A valine flanked by an arginine and a leucine sits in a helical stretch of the target, 7,8-dihydroneopterin aldolase from a Dehalococcoidia bacterium. Facing it is a 66-residue minibinder. The structures here are computed, and every effect on binding is a prediction rather than a measurement.

Target sequence: MNPSDKIVLEGMQFYGYHGVHAEERVLGQSFIVDIEIVLDLRPAGLSDDIGDTLSYSVVYAIVKGEVEGPSKSLLESLAEGIAQKVISNDIVVSTTVRVRKANPPIKGAVVSTVGIEIYRTKNCDY

Starting binder sequence: SKEVRKEYRKIRKKARKNFRQEMRQLEEQYEESGDKKEYEEGKKKIERHFKDHMKRADEMEEEALQ

The target offers helical Ala22, Glu23, Arg25, Val26 and Leu27, with Tyr15 on a strand and Tyr17 and Ser71 in loops. The binder presents Tyr8, Ile11 and Lys14 from its first helix and His53, Arg56 and Met60 from its second. Swaps are always in the binder, and each mutant is built on and compared with the baseline, the best design so far.

Q: Tyr8 packs on target Ala22, and Asp52 has no steady contact. His53 lies against target Tyr17 and Leu27, hydrogen bonding to the tyrosine and the leucine's backbone. Would Tyr8 to Phe, Asp52 to Thr and His53 to Gln be a predicted gain or loss for binding?

A: A large predicted loss. The mutant has no reliable placement on the target, so no contacts explain the result.

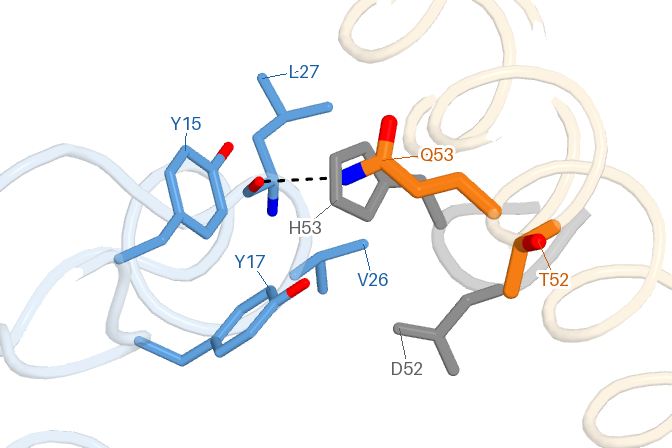
His53 to Gln and Asp52 to Thr near target Tyr15, Tyr17, Val26 and Leu27, with old side chains gray, new ones orange and target residues blue. Each close-up shows one of several predicted models, with close polar atoms joined by dashes; the text goes by what most predictions agree on, which may be fewer bonds.

Q: Ile11 nestles among target Ala22, Glu23, Val26 and Leu27, and Asn18 grazes that leucine. Arg56 rests on target Tyr17 and Val26 and hydrogen bonds to the Arg25 backbone. Do Ile11 to Tyr, Asn18 to Trp and Arg56 to Met give better predicted affinity?

A: No, far poorer predicted affinity, and the pose is uncertain. Tyrosine may be too bulky for this snug spot, and methionine lacks arginine's side-chain hydrogen bond donors.

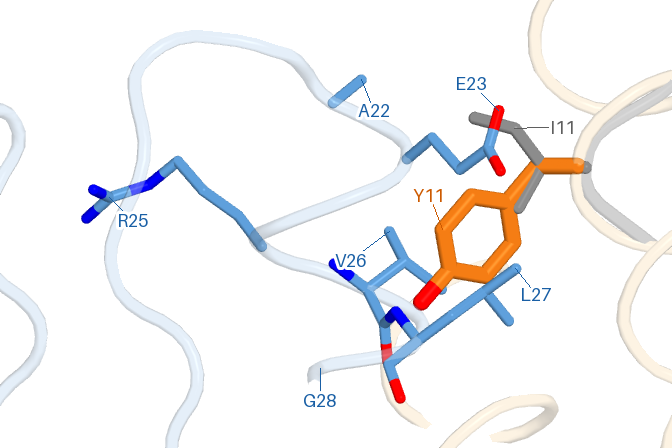
Ile11 to Tyr, overlaid on the baseline pose, near target Ala22, Glu23, Val26 and Leu27.

Q: Ile11 covers the target helix, while His53 and Arg56 link it to target Tyr17. Does a mutant with Ile11 to Pro, His53 to Phe and Arg56 to Pro gain or lose predicted affinity?

A: It loses a great deal of predicted affinity and finds no dependable pose. Proline lacks the backbone NH that helices rely on, so both helices may be distorted.

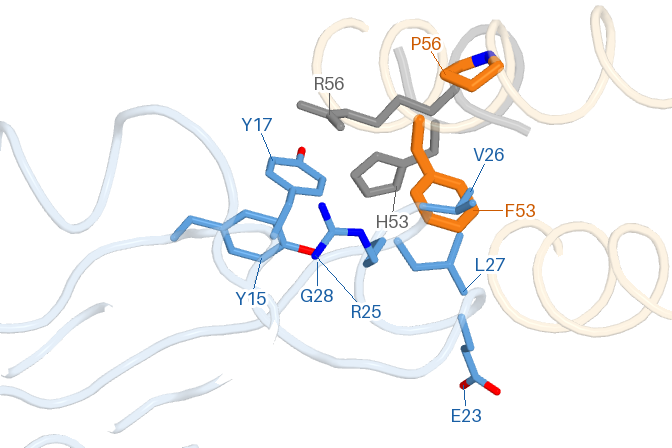
His53 to Phe and Arg56 to Pro, overlaid on the baseline pose, near target Tyr17, Arg25, Val26 and Leu27.

Q: Tyr8 touches target Ala22, His53 bonds to target Tyr17 and Leu27, and Met60 lies on target Arg25 and Val26. Do Tyr8 to Phe, His53 to Gln and Met60 to Glu improve modelled recognition?

A: Yes, modelled recognition improves, and all three swaps enter the baseline. Phe8 still meets target Ala22. Gln53 keeps the packing and backbone bond at target Leu27 but leaves Tyr17. Glu60 retains methionine's contacts and adds a salt bridge to target Arg25. Nearby, Ala57 gains contact with target Val26, while Arg56 loses its backbone bond.

The first mutant shares the swaps at 8 and 53, so the difference lies in having Glu60 and Asp52 in place of Met60 and Thr52. The salt bridge is a plausible contributor.

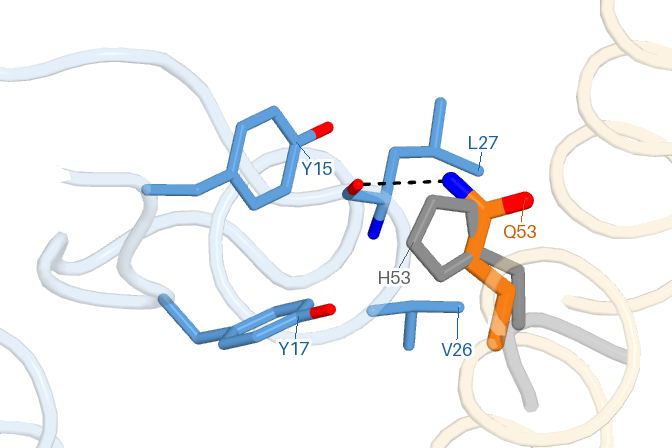
His53 to Gln near target Tyr15, Tyr17, Val26 and Leu27.

Q: Lys14 forms a salt bridge with target Glu23 and leans on Leu27. Arg56 touches target Tyr17 and Val26, and Ala57 touches the same valine. Do Lys14 to Asn, Arg56 to Asn and Ala57 to Arg leave the target more firmly bound in the model?

A: No, much less firmly in the model, with no trustworthy pose. Asparagine is short and neutral, so it probably replaces neither lysine's charge pairing nor arginine's reach.

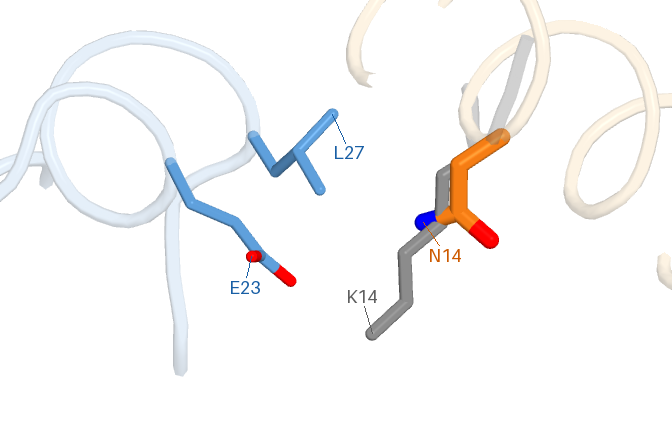
Lys14 to Asn, overlaid on the baseline pose, near target Glu23 and Leu27.

Q: Ala15 brushes target Leu27, Gln53 bonds to that leucine's backbone, and Glu60 pairs with target Arg25. Would Ala15 to Asn, Gln53 to Glu and Glu60 to Asp be a predicted gain or loss?

A: A heavy predicted loss, with placement unresolved. Glutamate lacks glutamine's amide donor, and aspartate, although still negative, may be too short for the job at 60.

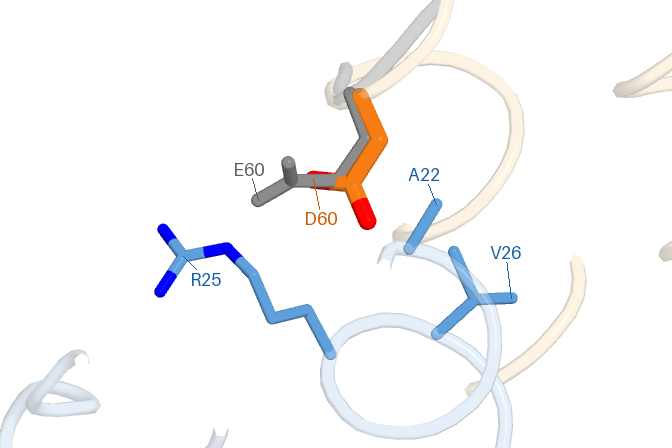
Glu60 to Asp, overlaid on the baseline pose, near target Ala22, Arg25 and Val26.

Q: Glu7 skims target Ala22, Ala57 meets target Val26, and Glu60 bridges to target Arg25. Do Glu7 to Ser, Ala57 to Arg and Glu60 to Arg give better predicted affinity?

A: No, predicted affinity is much poorer, and no clear pose emerges. Two added positive charges near target Arg25 could turn attraction into repulsion.

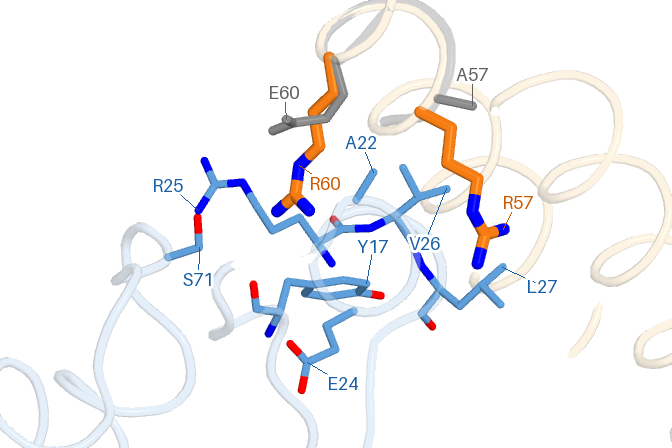
Glu60 to Arg and Ala57 to Arg, overlaid on the baseline pose, near target Tyr17, Glu24, Arg25 and Val26.

Q: In this baseline Asp52 hydrogen bonds to target Tyr17, Arg56 lies across target Tyr17 and Val26, and Ala57 adjoins the valine. With Asp52 to Glu, Arg56 to Gln and Ala57 to Ile, does predicted affinity rise or fall?

A: Predicted affinity falls sharply. Glu52 and Gln56 both leave target Tyr17, although Gln56 bonds to the target's Arg25 backbone and, like Ile57, touches Val26. Elsewhere Ile11 loses target Val26, His49 loses its packing on target Tyr15, and Gln53 loses its backbone bond. Such scattered losses suggest that the whole binder shifts, perhaps pushed by the larger isoleucine.

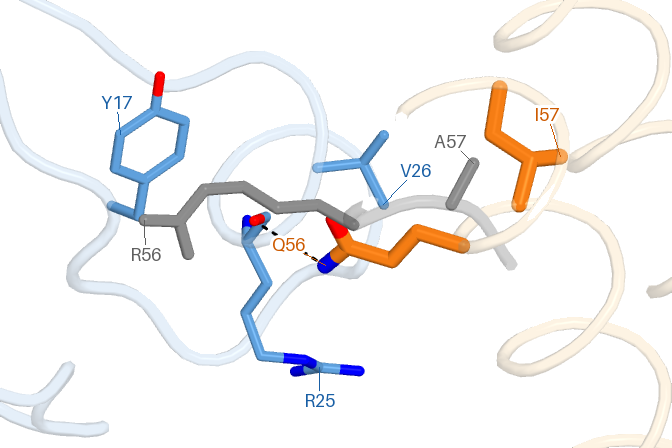
Arg56 to Gln and Ala57 to Ile near target Tyr17, Arg25 and Val26.

Q: Gln53 holds target Leu27, Arg56 spans target Tyr17 and Val26, and Glu60 pairs with target Arg25. Do Gln53 to Ser, Arg56 to Gln and Glu60 to Phe improve modelled recognition?

A: No, modelled recognition worsens greatly, and the pose is doubtful. Serine may fall short of the leucine's backbone, and phenylalanine cannot form a salt bridge.

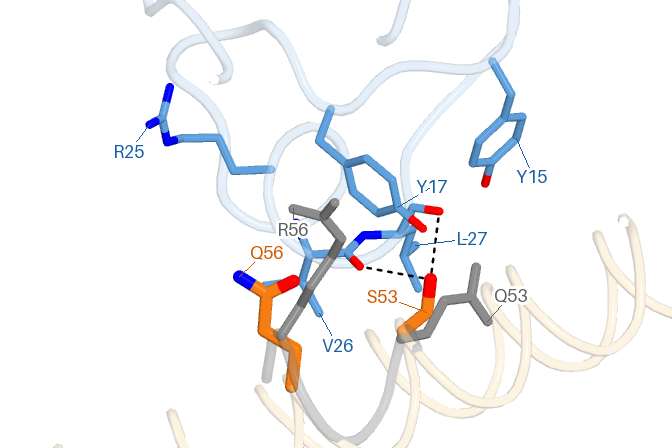
Gln53 to Ser and Arg56 to Gln near target Tyr15, Tyr17, Arg25, Val26 and Leu27.

Q: Ala15 just reaches target Leu27, His49 rests on target Tyr15, and Glu60 bridges to target Arg25. Are Ala15 to Pro, His49 to Asn and Glu60 to Gln expected to hold the target more firmly?

A: No, the expected hold is far weaker, with no convincing pose. A helix-breaking proline, a lost ring and a neutralized charge could each contribute.

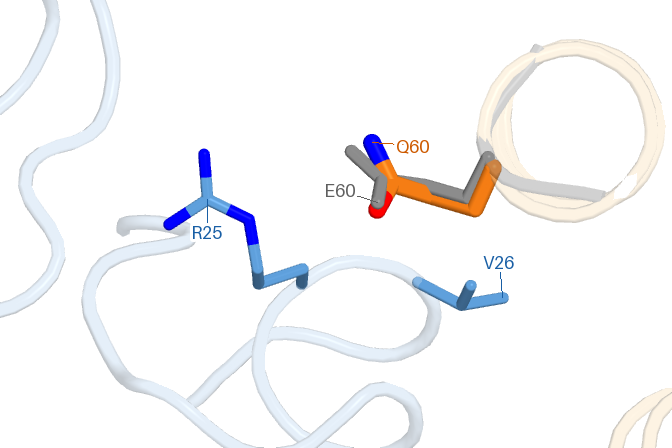
Glu60 to Gln near target Arg25 and Val26.

Q: Phe8 covers target Ala22, Arg56 touches target Tyr17 and Val26, and Ala57 sits against that valine. Would Phe8 to Ala, Arg56 to Lys and Ala57 to Arg be a predicted gain or loss?

A: A large predicted loss, leaving placement uncertain. Alanine offers much less nonpolar surface than phenylalanine, and arginine may crowd position 57.

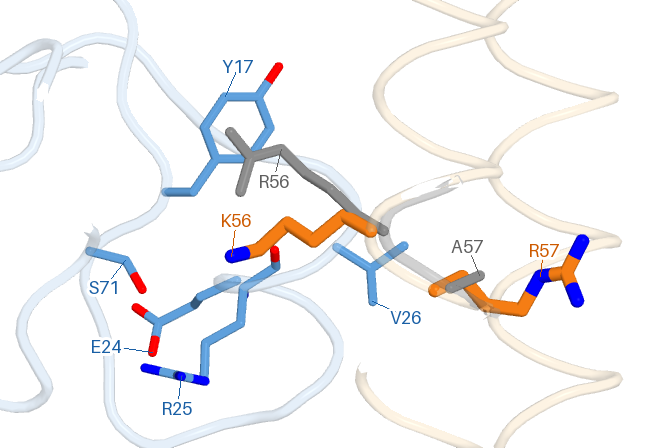
Arg56 to Lys and Ala57 to Arg, overlaid on the baseline pose, near target Tyr17, Glu24, Arg25 and Val26.

Q: Ala15 grazes target Leu27, Arg56 lies on target Tyr17 and Val26, and Glu60 pairs with target Arg25. Do Ala15 to Arg, Arg56 to Lys and Glu60 to Asp give better predicted affinity?

A: No, far poorer predicted affinity, without a settled pose. Charge is preserved at 56 and 60, so shape and reach may matter there, although the bulky Arg15 could also be responsible.

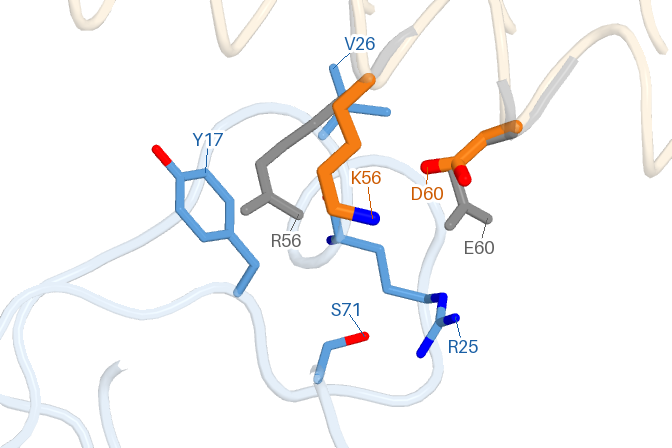
Arg56 to Lys and Glu60 to Asp, overlaid on the baseline pose, near target Tyr17, Arg25 and Val26.

Q: Glu7 brushes target Ala22, Ile11 packs against the target helix, and Lys14 meets target Glu23 and Leu27. With Glu7 to Asn, Ile11 to Leu and Lys14 to Arg, is predicted affinity gained or lost?

A: Neither; predicted affinity is about the same, and the baseline stands. Asn7 stays peripheral, Leu11 keeps isoleucine's partners, and Arg14 preserves the salt bridge. Phe8 gains target Val26, while Arg56 leaves it and Asp52 loses its bond to target Tyr17. Similar chemistry at 11 and 14 seems to do similar work.

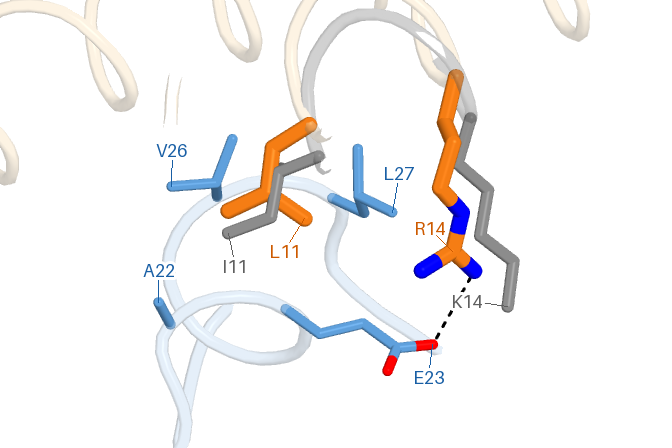
Ile11 to Leu and Lys14 to Arg near target Ala22, Glu23, Val26 and Leu27.

Q: Glu7 skims target Ala22, Asp52 bonds to target Tyr17, and Arg56 rests on that tyrosine and target Val26. Do Glu7 to His, Asp52 to Glu and Arg56 to Asn improve modelled recognition?

A: No, modelled recognition is much worse, and the pose is unreliable. Changing both 52 and 56 may again release target Tyr17.

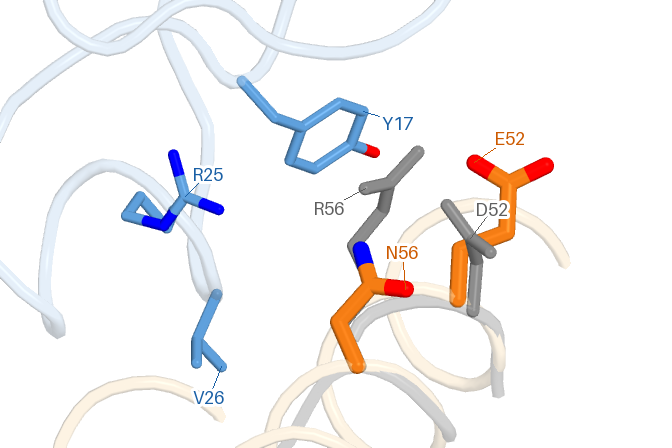
Arg56 to Asn and Asp52 to Glu, overlaid on the baseline pose, near target Tyr17, Arg25 and Val26.

Q: Glu7 lightly touches target Ala22, Asp52 bonds to target Tyr17, and Ala57 meets target Val26. Do Glu7 to Met, Asp52 to Phe and Ala57 to Val leave the target more firmly bound in the model?

A: No, less firmly in the model. Met7 remains marginal, Phe52 trades the hydrogen bond for packing on target Tyr17, and Val57 still touches Val26. Arg56 even gains packing and a backbone bond at target Arg25. The contacts do not explain the decline, though branched valine may fit less well than alanine.

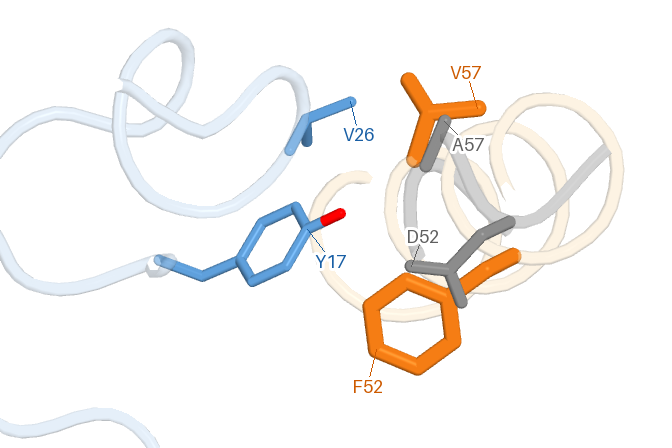
Asp52 to Phe and Ala57 to Val near target Tyr17 and Val26.

Q: The binder's Lys10 and Glu22 have no lasting target contact, and Asp52 bonds to target Tyr17. Would Lys10 to Glu, Glu22 to Gln and Asp52 to Thr be a predicted gain or loss?

A: A predicted gain, and all three swaps join the baseline. Glu10 and Gln22 make no steady contact, and Thr52 only grazes target Tyr17. Phe8 now reaches target Val26, while Arg56 leaves that valine and regains its bond to the Arg25 backbone. The benefit may be indirect, through charge balance or helix positioning. Thr52 also appears in the first mutant, so its effect probably depends on the surrounding sequence.

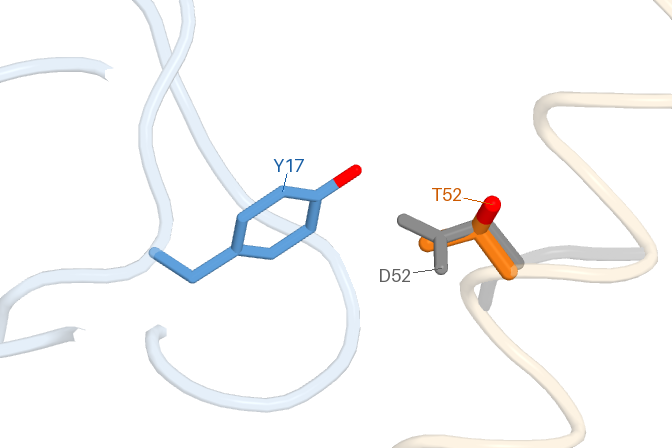
Asp52 to Thr beside target Tyr17.

Q: Lys14 pairs with target Glu23 and touches Leu27, Phe19 has no steady contact, and Glu60 pairs with target Arg25. Do Lys14 to Gln, Phe19 to Leu and Glu60 to Phe give better predicted affinity?

A: No, poorer predicted affinity. Gln14 and Phe60 keep the packing, but both salt bridges vanish, and Leu19 stays off the interface. Phe8 loses target Val26, and Arg56 sits close to the like charge of target Arg25. Glu60 may have been offsetting that repulsion.

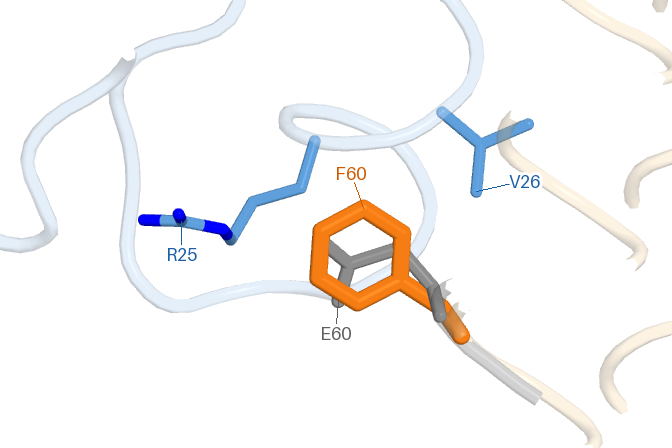
Glu60 to Phe near target Arg25 and Val26.

Q: Thr52 brushes target Tyr17, Gln53 bonds to the target's Leu27 backbone, and Arg56 rests on that tyrosine while bonding to the target's Arg25 backbone. With Thr52 to Met, Gln53 to Phe and Arg56 to Glu, does predicted affinity rise or fall?

A: Predicted affinity drops steeply, and no credible pose remains. Neither new side chain at 53 or 56 can donate a hydrogen bond, so both backbone anchors are probably lost.

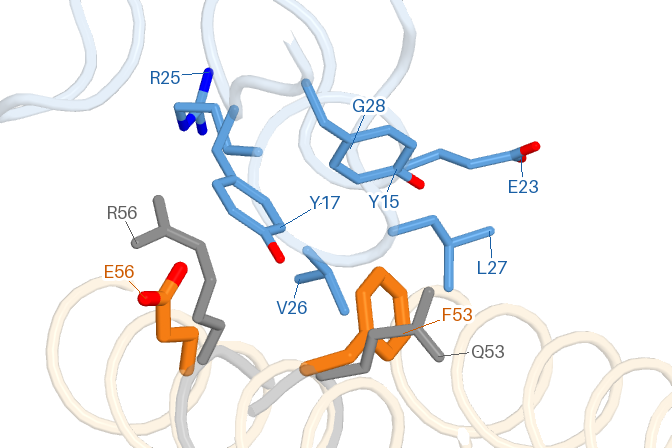
Arg56 to Glu and Gln53 to Phe, overlaid on the baseline pose, near target Tyr17, Arg25, Val26 and Leu27.

The best design overall carries Tyr8 to Phe, Lys10 to Glu, Glu22 to Gln, Asp52 to Thr, His53 to Gln and Met60 to Glu. Its interface is confidently modelled, and its predicted binding is far better than the starting binder's.

Final binder sequence: SKEVRKEFREIRKKARKNFRQQMRQLEEQYEESGDKKEYEEGKKKIERHFKTQMKRADEEEEEALQ

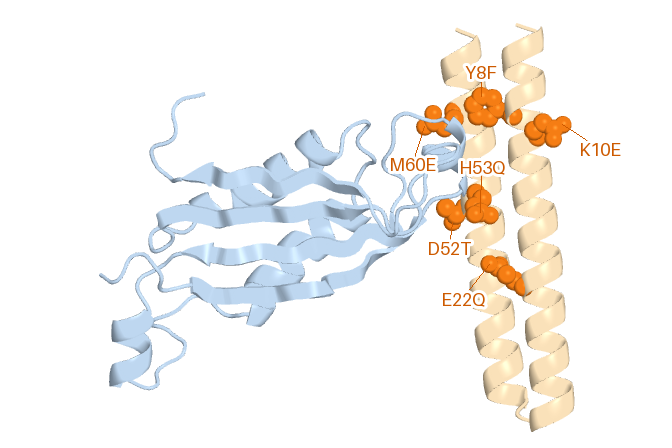
The final complex, with the target pale blue, the binder pale orange and side chains that differ from the start as orange spheres.

The predictions favor nonpolar cover for target Ala22, Val26 and Leu27, supplied by Phe8, isoleucine or leucine at 11, and a small Ala57. They favor complementary charges on either side: lysine or arginine at 14 for target Glu23, and Glu60 for target Arg25. Gln53 and Arg56 supply hydrogen bonds to the target backbone, with Arg56 also resting on target Tyr17 and His49 packing and bonding with target Tyr15.

Because swaps come in groups, the cautions are inferences. Every mutant that replaces Arg56 fares far worse, and every one that enlarges Ala57 or replaces Glu60 falls behind. The predictions favor keeping those residues, preserving both salt bridges and avoiding proline within the helices.